The target is a MIP18 family-like domain-containing protein from Secundilactobacillus.

Target sequence: MTDETLLKAIQDQLQTVYEPQLMVDVYNLGLIYDITVAAGHCYITMTLPSMGCGCVPQVTDNVQQVCNQVDGISQTTVAVVWQPAWTPAKMNRIARITMQTNRG

Starting minibinder sequence: GSSKKYEEYDKLFEKAEGTELEKEYNRLLLEIWERSVKRAEKIRKENPGDEKEARRIVKREVIPELRKDFRNELEKLLKKLQ

Predicted starting complex, target first:
């Protein structure tokens, strides 16, 4: 399996993990700063919105779990960083539209 | 229903990409975010030692207003593009 194929599969899995305050997935929110795969190990560098700090273990555990489901990944390490700080400008178009149409 | 609205908004967003309208929209979103962060911080300070209660109040009072303000700014942008 090529690195591009693994990366795409990881990105798809990340779209199933929701940030609980904004109710948009961590990938489309722009919370994922880096994805690196080496020897079957997935390394995720990510952040969270500053207001959501009470949910860090829940979100990071979910990220680890979904990335481990990808064929060719045996373990995942999630590192949370706070610089650069997340801002709404990091949301892609899907996230911005989702904010408009979500109930809630 | 929802998918038709997504397609309509997606086309309008494409028109705004790279424009001064998009830049101003992003600036306003940052202002809304910063105000919401300050409100959340105040709630935490007013509930020392009770993170669960502070989080509940933020979810109830700050997040709905944040989402409403984000929605209003998106609607204003899209109206300017029509």
């Amino acid at each position: 399996m090529t690195d591009e194929t693994l990366l795409k599969a990881i990105q798809d899995q990340l779209q199933t993990v929701y940030e609980p305050q904004l109710m948009v997935d961590v990938y489309n929110l722009g919370l994922i700063y880096d994805i690196t795969v080496a020897a079957g190990h997935c390394y995720i560098t990510m952040t969270l919105p500053s207001m959501g700090c009470g949910c860090v273990p829940q979100v990071t555990d979910n990220v680890q779990q979904v990335c481990n489901q990808v064929d060719g990944i045996s373990q995942t390490t999630v590192a949370v960083v706070w610089q650069p700080a997340w801002t709404p400008a990091k949301m892609n178009r899907i996230a911005r539209i989702t904010m408009q149409t979500n109930r809630g | 229903g929802s998918s038709k609205k997504y397609e309509e908004y997606d086309k309008l967003f494409e028109k705004a990409e790279g424009t001064e309208l998009e830049k101003e929209y992003n600036r306003l979103l940052l202002e809304i975010w910063e105000r919401s962060v300050k409100r959340a911080e105040k709630i935490r300070k007013e509930n020392p030692g009770d993170e669960k209660e502070a989080r509940r109040i933020v979810k109830r009072e700050v997040i709905p207003e944040l989402r409403k303000d984000f929605r209003n700014e998106l609607e204003k942008l899209l109206k300017k593009l029509q």

All structures and binding changes described here are computed predictions, not measurements.

Is Leu29Ser + Leu30Glu + Lys59Glu tolerated without loss of affinity? No, predicted affinity falls sharply. In the starting binder, Leu29 and Leu30 of helix 2 rest on the target's Pro88 and Thr87, while Lys59 of helix 3 only grazes its Pro20. The mutant has no reliable bound structure. Losing nonpolar cover over Pro88 is a plausible cause, but no single mutation can be blamed. The starting binder remains the working design.

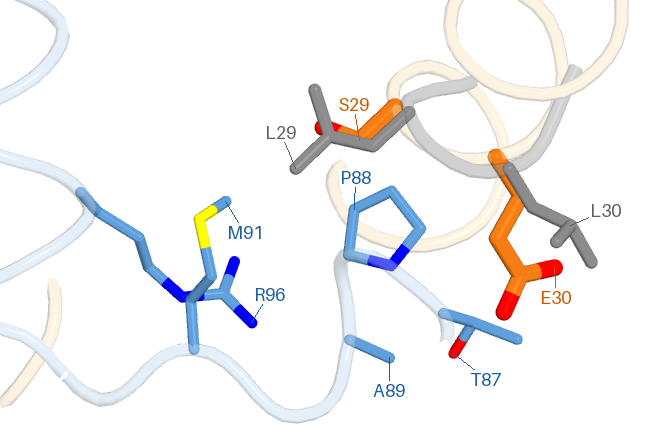
Leu29Ser and Leu30Glu, overlaid on the earlier pose near target Thr87 and Pro88, with old side chains gray, new ones orange and target residues blue. Here and below, any dashes link polar atoms that lie close in one sampled model; the text counts only contacts that most of the models share.

How does Asp10Thr + Trp33Phe + Leu74Ile stack up against the working design? It falls behind in predicted binding. Neutral Thr10 in helix 1 cannot keep aspartate's salt bridge to the target's Arg93. Phe33 in helix 2 retains tryptophan's partners, target Pro49, Met51, Trp86 and Pro88. Position 74 in helix 3 shifts from target Gln100 to Arg96, and the binder's Tyr9 and Glu75 lose their hydrogen bonds to Gln100. These polar losses may explain the decline.

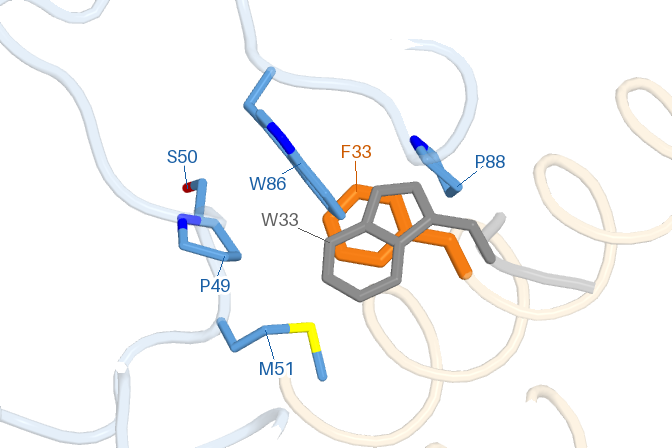
Trp33Phe beside target Pro49, Met51, Trp86 and Pro88.

Could Phe70Glu + Glu75Trp boost binding? No, it likely reduces it. Phe70 in helix 3 lies against the target's Pro88 and Met99, a nonpolar patch that probably suits a carboxylate poorly, and Glu70 hardly reaches it. Trp75 gives up glutamate's hydrogen bond to target Gln100 and finds no lasting partner.

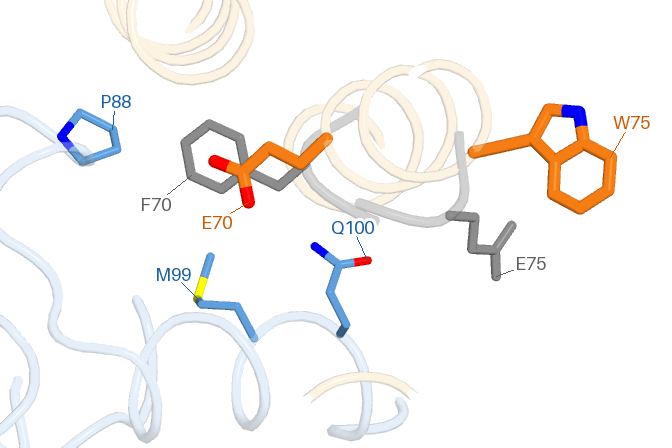
Phe70Glu and Glu75Trp near target Pro88, Met99 and Gln100.

Is Arg67Ile + Arg71Ser + Glu75Asp worth synthesizing for tighter binding? No, it is predicted to bind worse. Ile67 cannot replace arginine's hydrogen bond to the backbone of target Leu22, and the shorter Ser71 and Asp75 lose touch with target Gln100. The binder settles in a different pose, with Ile67 against target Met91. Long polar side chains may help hold helix 3 in place.

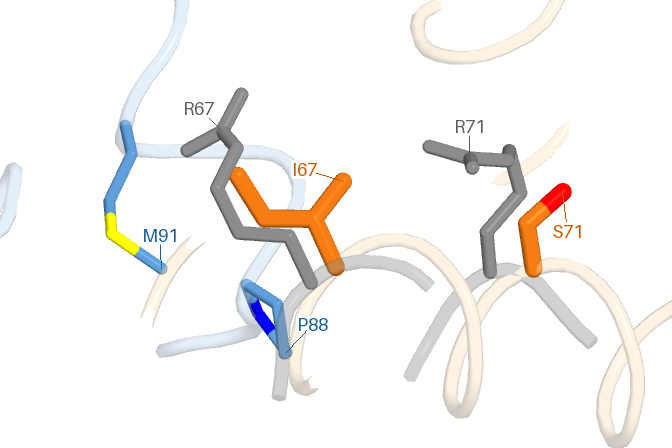
Arg67Ile and Arg71Ser near target Pro88 and Met91, with the old binder overlaid on the new pose.

Can Tyr6Trp + Tyr9Ile be regarded as beneficial? No, it is predicted to be strongly detrimental. Both helix 1 tyrosines lie against the target's Ile97, with Tyr6 hydrogen bonding to its Thr98 and Tyr9 to its Gln100. The mutant binds in another arrangement, where Trp6 meets target Met91 and Asn92 and Ile9 has no stable contact. Reshaping both side chains together may spoil the fit around Ile97.

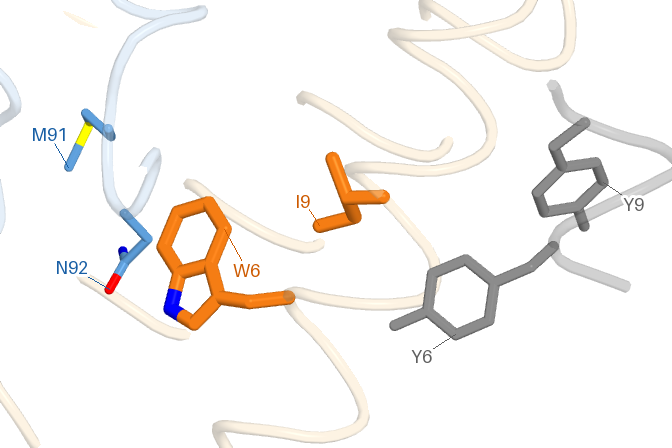
Tyr6Trp and Tyr9Ile near target Met91 and Asn92, with the old binder overlaid on the new pose.

Does Glu14Ala + Leu30Arg + Lys59His compromise recognition of the target? Yes, severely, according to the prediction. The binder's Glu14 and Lys59 only brush target Arg93 and Pro20, while Leu30 sits on target Thr87. No dependable complex emerges, so there are no new contacts to examine. Removing an acid and adding an arginine could be unfavorable near the target's Arg93 and Arg96.

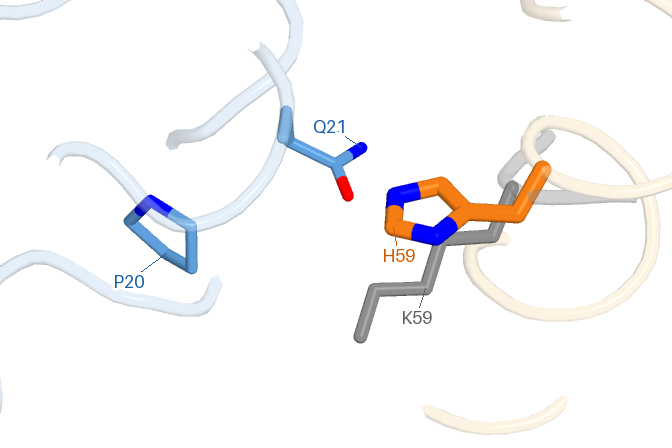
Lys59His, overlaid on the earlier pose near target Pro20 and Gln21.

Is Tyr9Phe + Arg71Lys tolerated without loss of affinity? No, the predicted loss is large. Phe9 lacks the hydroxyl that bonds to the target's Gln100, and Lys71 alters another side chain lying against that glutamine. The mutant cannot be placed with confidence, and the old contacts do not explain so large an effect from such conservative changes.

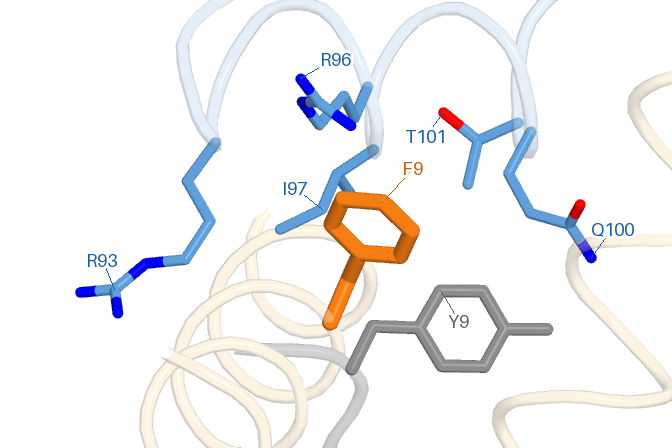
Tyr9Phe, overlaid on the earlier pose near target Ile97 and Gln100.

How does Ile63Pro + Phe70Tyr compare with the working design? It is far behind in predicted binding. Ile63 contacts the target's Gln21 and Met51, and a proline here may distort helix 3 because it cannot donate a backbone hydrogen bond. Tyr70 brings a hydroxyl to a position facing the nonpolar target Pro88 and Met99. With no trustworthy pose, either remains a suspect.

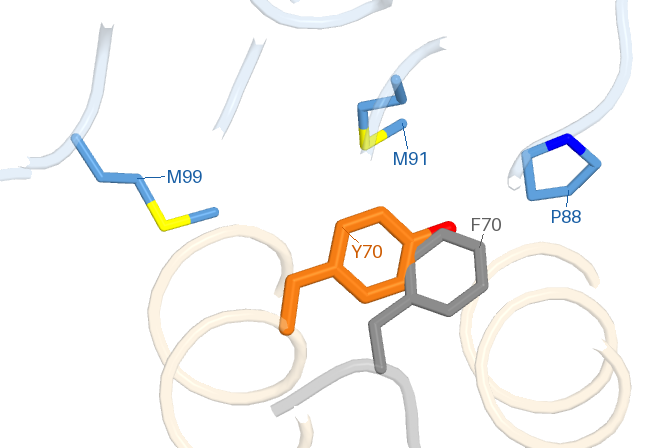
Phe70Tyr near target Pro88, Met91 and Met99.

Could Ile63Trp + Phe70Leu strengthen binding? Yes, it likely does. Trp63 keeps isoleucine's contacts with target Gln21 and Met51 and extends to Leu22 and Pro49, while Leu70 still covers target Pro88 and Met99. The binder's Val37 and Val62 also close on Met51. Broader nonpolar packing seems to outweigh lost hydrogen bonds from the binder's Tyr9, Arg67 and Glu75, although neither mutation is tested alone. This mutant becomes the working design.

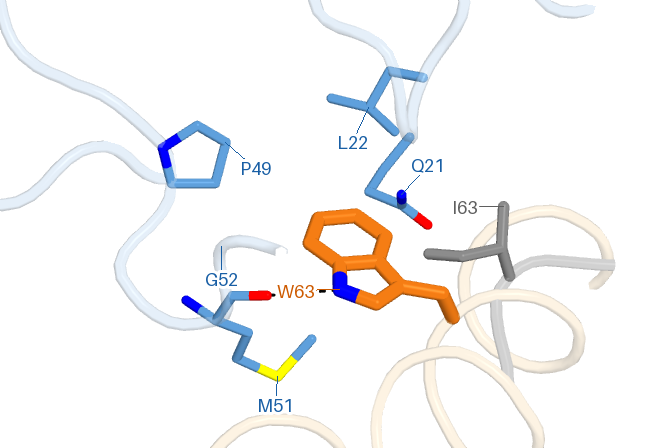
Ile63Trp among target Gln21, Leu22, Pro49 and Met51.

Is Leu30Glu + Val37Gln worth making for tighter binding? Yes, it is predicted to bind better. Glu30 preserves leucine's packing on target Thr87 and Ala89 and adds a hydrogen bond to Thr87. Gln37, also in helix 2, trades contact with target Met51 for a hydrogen bond to the backbone of Ser50. Both sites appear to accommodate polar groups, so the earlier setback involving Leu30Glu may reflect its companions or its background. Both mutations join the working design.

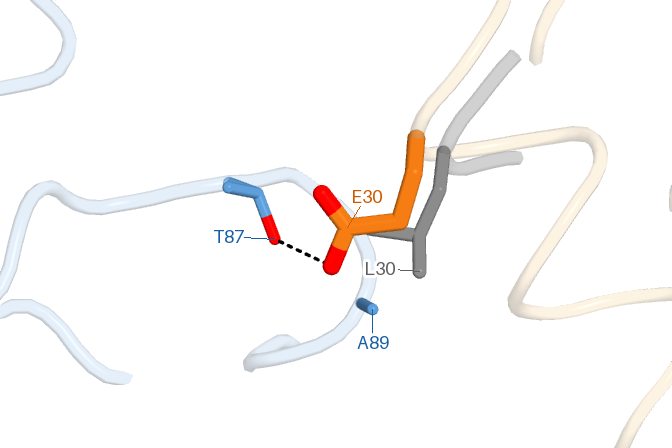
Leu30Glu beside target Thr87 and Ala89.

Can Lys5Glu + Lys79Ser be considered beneficial? No, predicted binding is about level. Neither lysine has a steady partner on the target. Glu5 in helix 1 now touches target Thr101, and the binder's Gly1 forms a backbone hydrogen bond with it, while Ser79 in helix 3 stays unengaged. These peripheral gains apparently add little, and the mutations are not kept.

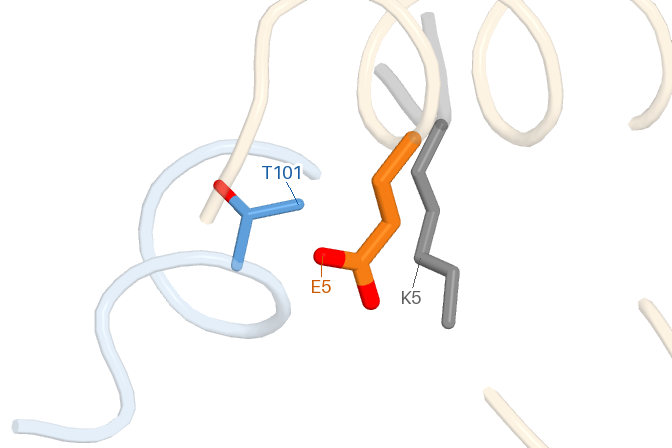
Lys5Glu beside target Thr101.

Does Tyr6Phe + Lys23Glu + Leu70Tyr compromise recognition? Yes, predicted binding weakens. Phe6 keeps target Ile97 and adds Ile94, position 23 in helix 2 remains out of contact, and Tyr70 still meets target Pro88 and Met99. However, the binder's Asn26 and Glu30 leave target Ala89, and Trp33 loses its hydrogen bond to the backbone of target Trp86. The bulkier, more polar Tyr70 may disturb neighboring helix 2.

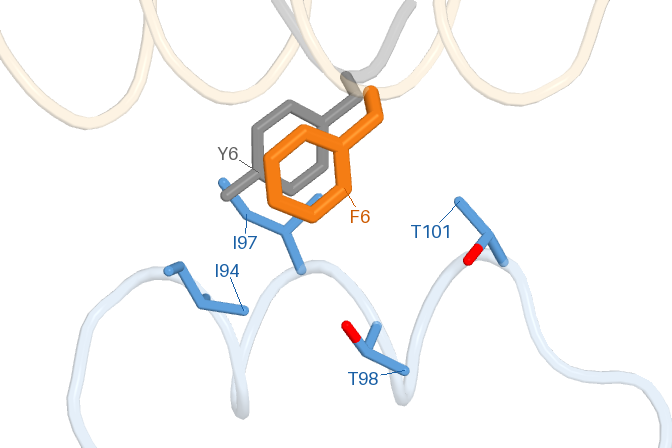
Tyr6Phe near target Ile94 and Ile97.

Is Tyr6Leu + Tyr25Phe tolerated without loss of affinity? Yes, with predicted affinity essentially unchanged, though it is not adopted. Position 6 moves from target Ile97 to Thr101, and Phe25 in helix 2 only skims target Arg96, on which tyrosine rested. The binder's Phe13 picks up Ile97 and its Glu22 forms a salt bridge with Arg96, which may offset the losses.

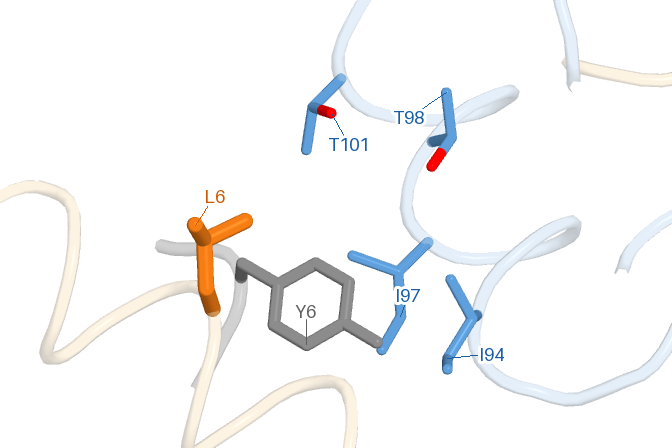
Tyr6Leu near target Ile97 and Thr101.

How does Tyr9Gly + Val62Ile stack up against the working design? It is roughly level in predicted binding and is set aside. Gly9 surrenders nearly all of tyrosine's packing on target Ile97, Gln100 and Thr101. Ile62 in helix 3 stays on target Met51, now joined by the binder's Val58. That may compensate, but Tyr9 looks dispensable in this background despite the earlier losses when it was replaced.

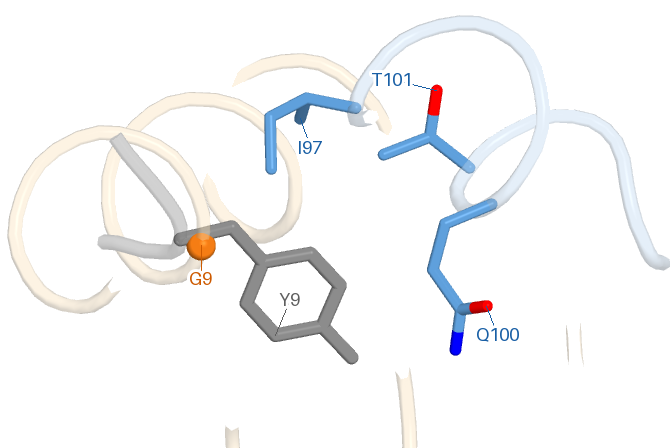
Tyr9Gly near target Ile97, Gln100 and Thr101.

Could Tyr6Leu + Leu74Val boost binding? No, it likely lowers it. Leu6 retains target Ile97 and adds Thr101, but the shorter Val74 scarcely reaches target Arg96 and Gln100, against which leucine sat. Since Tyr6Leu was tolerated alongside Tyr25Phe, suspicion falls on Val74. Like the isoleucine tried there, valine branches near the backbone and may fit this helical site poorly.

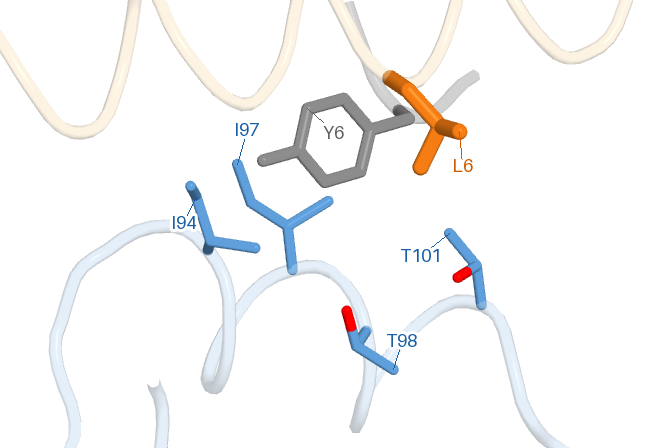
Tyr6Leu near target Ile94, Ile97 and Thr101.

Is Glu17Gln + Trp33Gln worth synthesizing for tighter binding? No, it is expected to bind much worse. Gln17, in the loop after helix 1, loses glutamate's salt bridge to target Arg93. Trp33 spans the target's Pro49 to Met51 and Trp86 to Pro88, and hydrogen bonds to the Trp86 backbone. Gln33 bonds to the Pro49 backbone instead and packs only against Trp86 and Pro88. A slim amide probably cannot replace the broad ring, though the lost charge may also matter.

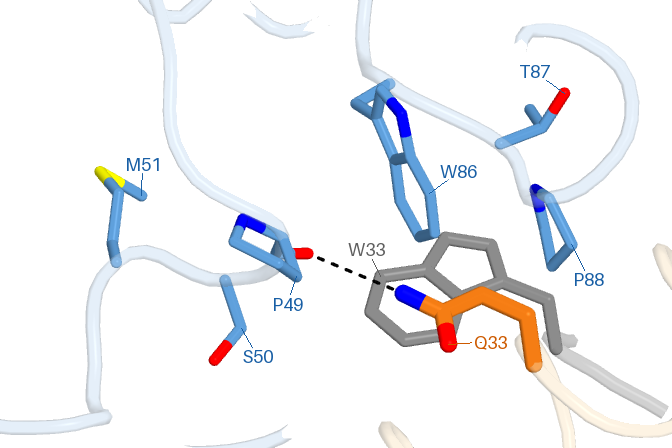
Trp33Gln between target Pro49 to Met51 and Trp86 to Pro88.

Can Lys5Glu + Tyr25Ser + Glu53Ala be regarded as beneficial? Yes, predicted binding improves. Previously unengaged, position 5 now touches target Thr101 and forms a salt bridge with target Arg103. Ser25 gives up tyrosine's contact with target Arg96, position 53 in helix 3 stays off the interface, and the binder's Phe13 gains target Ile97 and Gln100. The salt bridge may help, but Lys5Glu neither formed it nor paid off alongside Lys79Ser, so its companions may matter. All three mutations enter the working design.

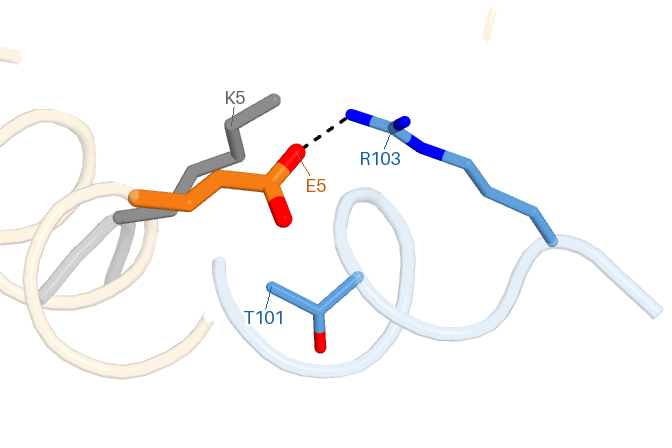
Lys5Glu beside target Thr101 and Arg103.

Does Arg44Gln + Val58Ile + Arg71His compromise recognition? No, predicted binding is about the same. Gln44 in helix 2 stays against target Gly52 but loses arginine's hydrogen bond to the Met51 backbone. Ile58 in helix 3 packs on Met51, which valine only grazed. His71 exchanges target Met99 for Gln100 and Arg103, adding a hydrogen bond to Gln100. The trades seem to cancel, and the working design stands.

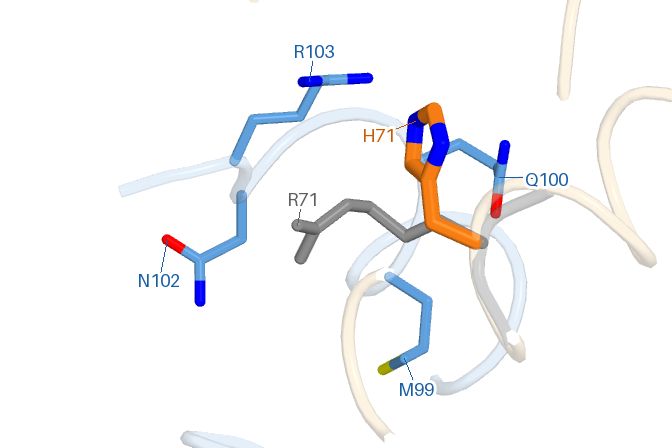
Arg71His near target Met99, Gln100 and Arg103.

The best design overall carries Lys5Glu + Tyr25Ser + Leu30Glu + Val37Gln + Glu53Ala + Ile63Trp + Phe70Leu. It is predicted to bind far better than the starting binder, with a confidently modelled interface.

Final sequence: GSSKEYEEYDKLFEKAEGTELEKESNRLLEEIWERSQKRAEKIRKENPGDEKAARRIVKREVWPELRKDLRNELEKLLKKLQ

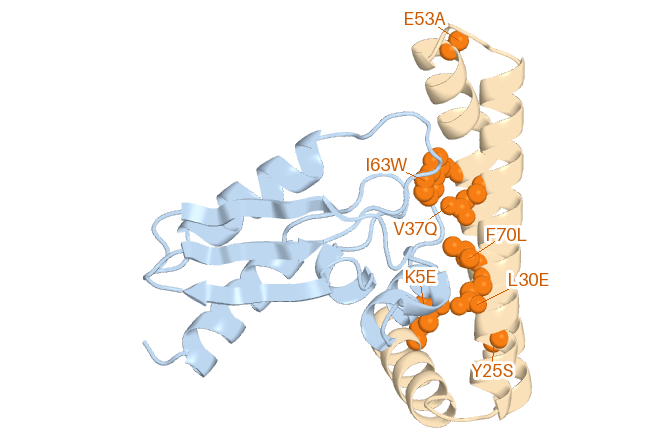
The final complex, with the target pale blue, the binder pale orange and side chains that differ from the start shown as orange spheres.

For this target, the predictions favor a nonpolar core. Binder Trp33 spans the target's Pro49, Met51, Trp86 and Pro88, and Trp63 covers its Gln21, Leu22, Pro49 and Met51. Leucines at binder positions 29, 70 and 74 lie along target Pro88, Arg96, Met99 and Gln100, while Phe13 meets the target helix around Ile97.

Around that core, the predictions favor acids facing the target's arginines: binder Asp10, Glu14 and Glu17 toward Arg93, and Glu5 toward Arg103. Binder positions 30 and 37 accept glutamate and glutamine, and long polar side chains at 67, 71 and 75 reach the target's Gln21 backbone and Gln100. Positions 6, 9 and 25 allow some variation, depending on context.

Because mutations always came in groups, the cautions are inferences. The predictions argue against shrinking the binder's Trp33, placing serine at 29, proline at 63, glutamate or tyrosine at 70, or valine or isoleucine at 74, and breaking the salt bridges to the target's Arg93.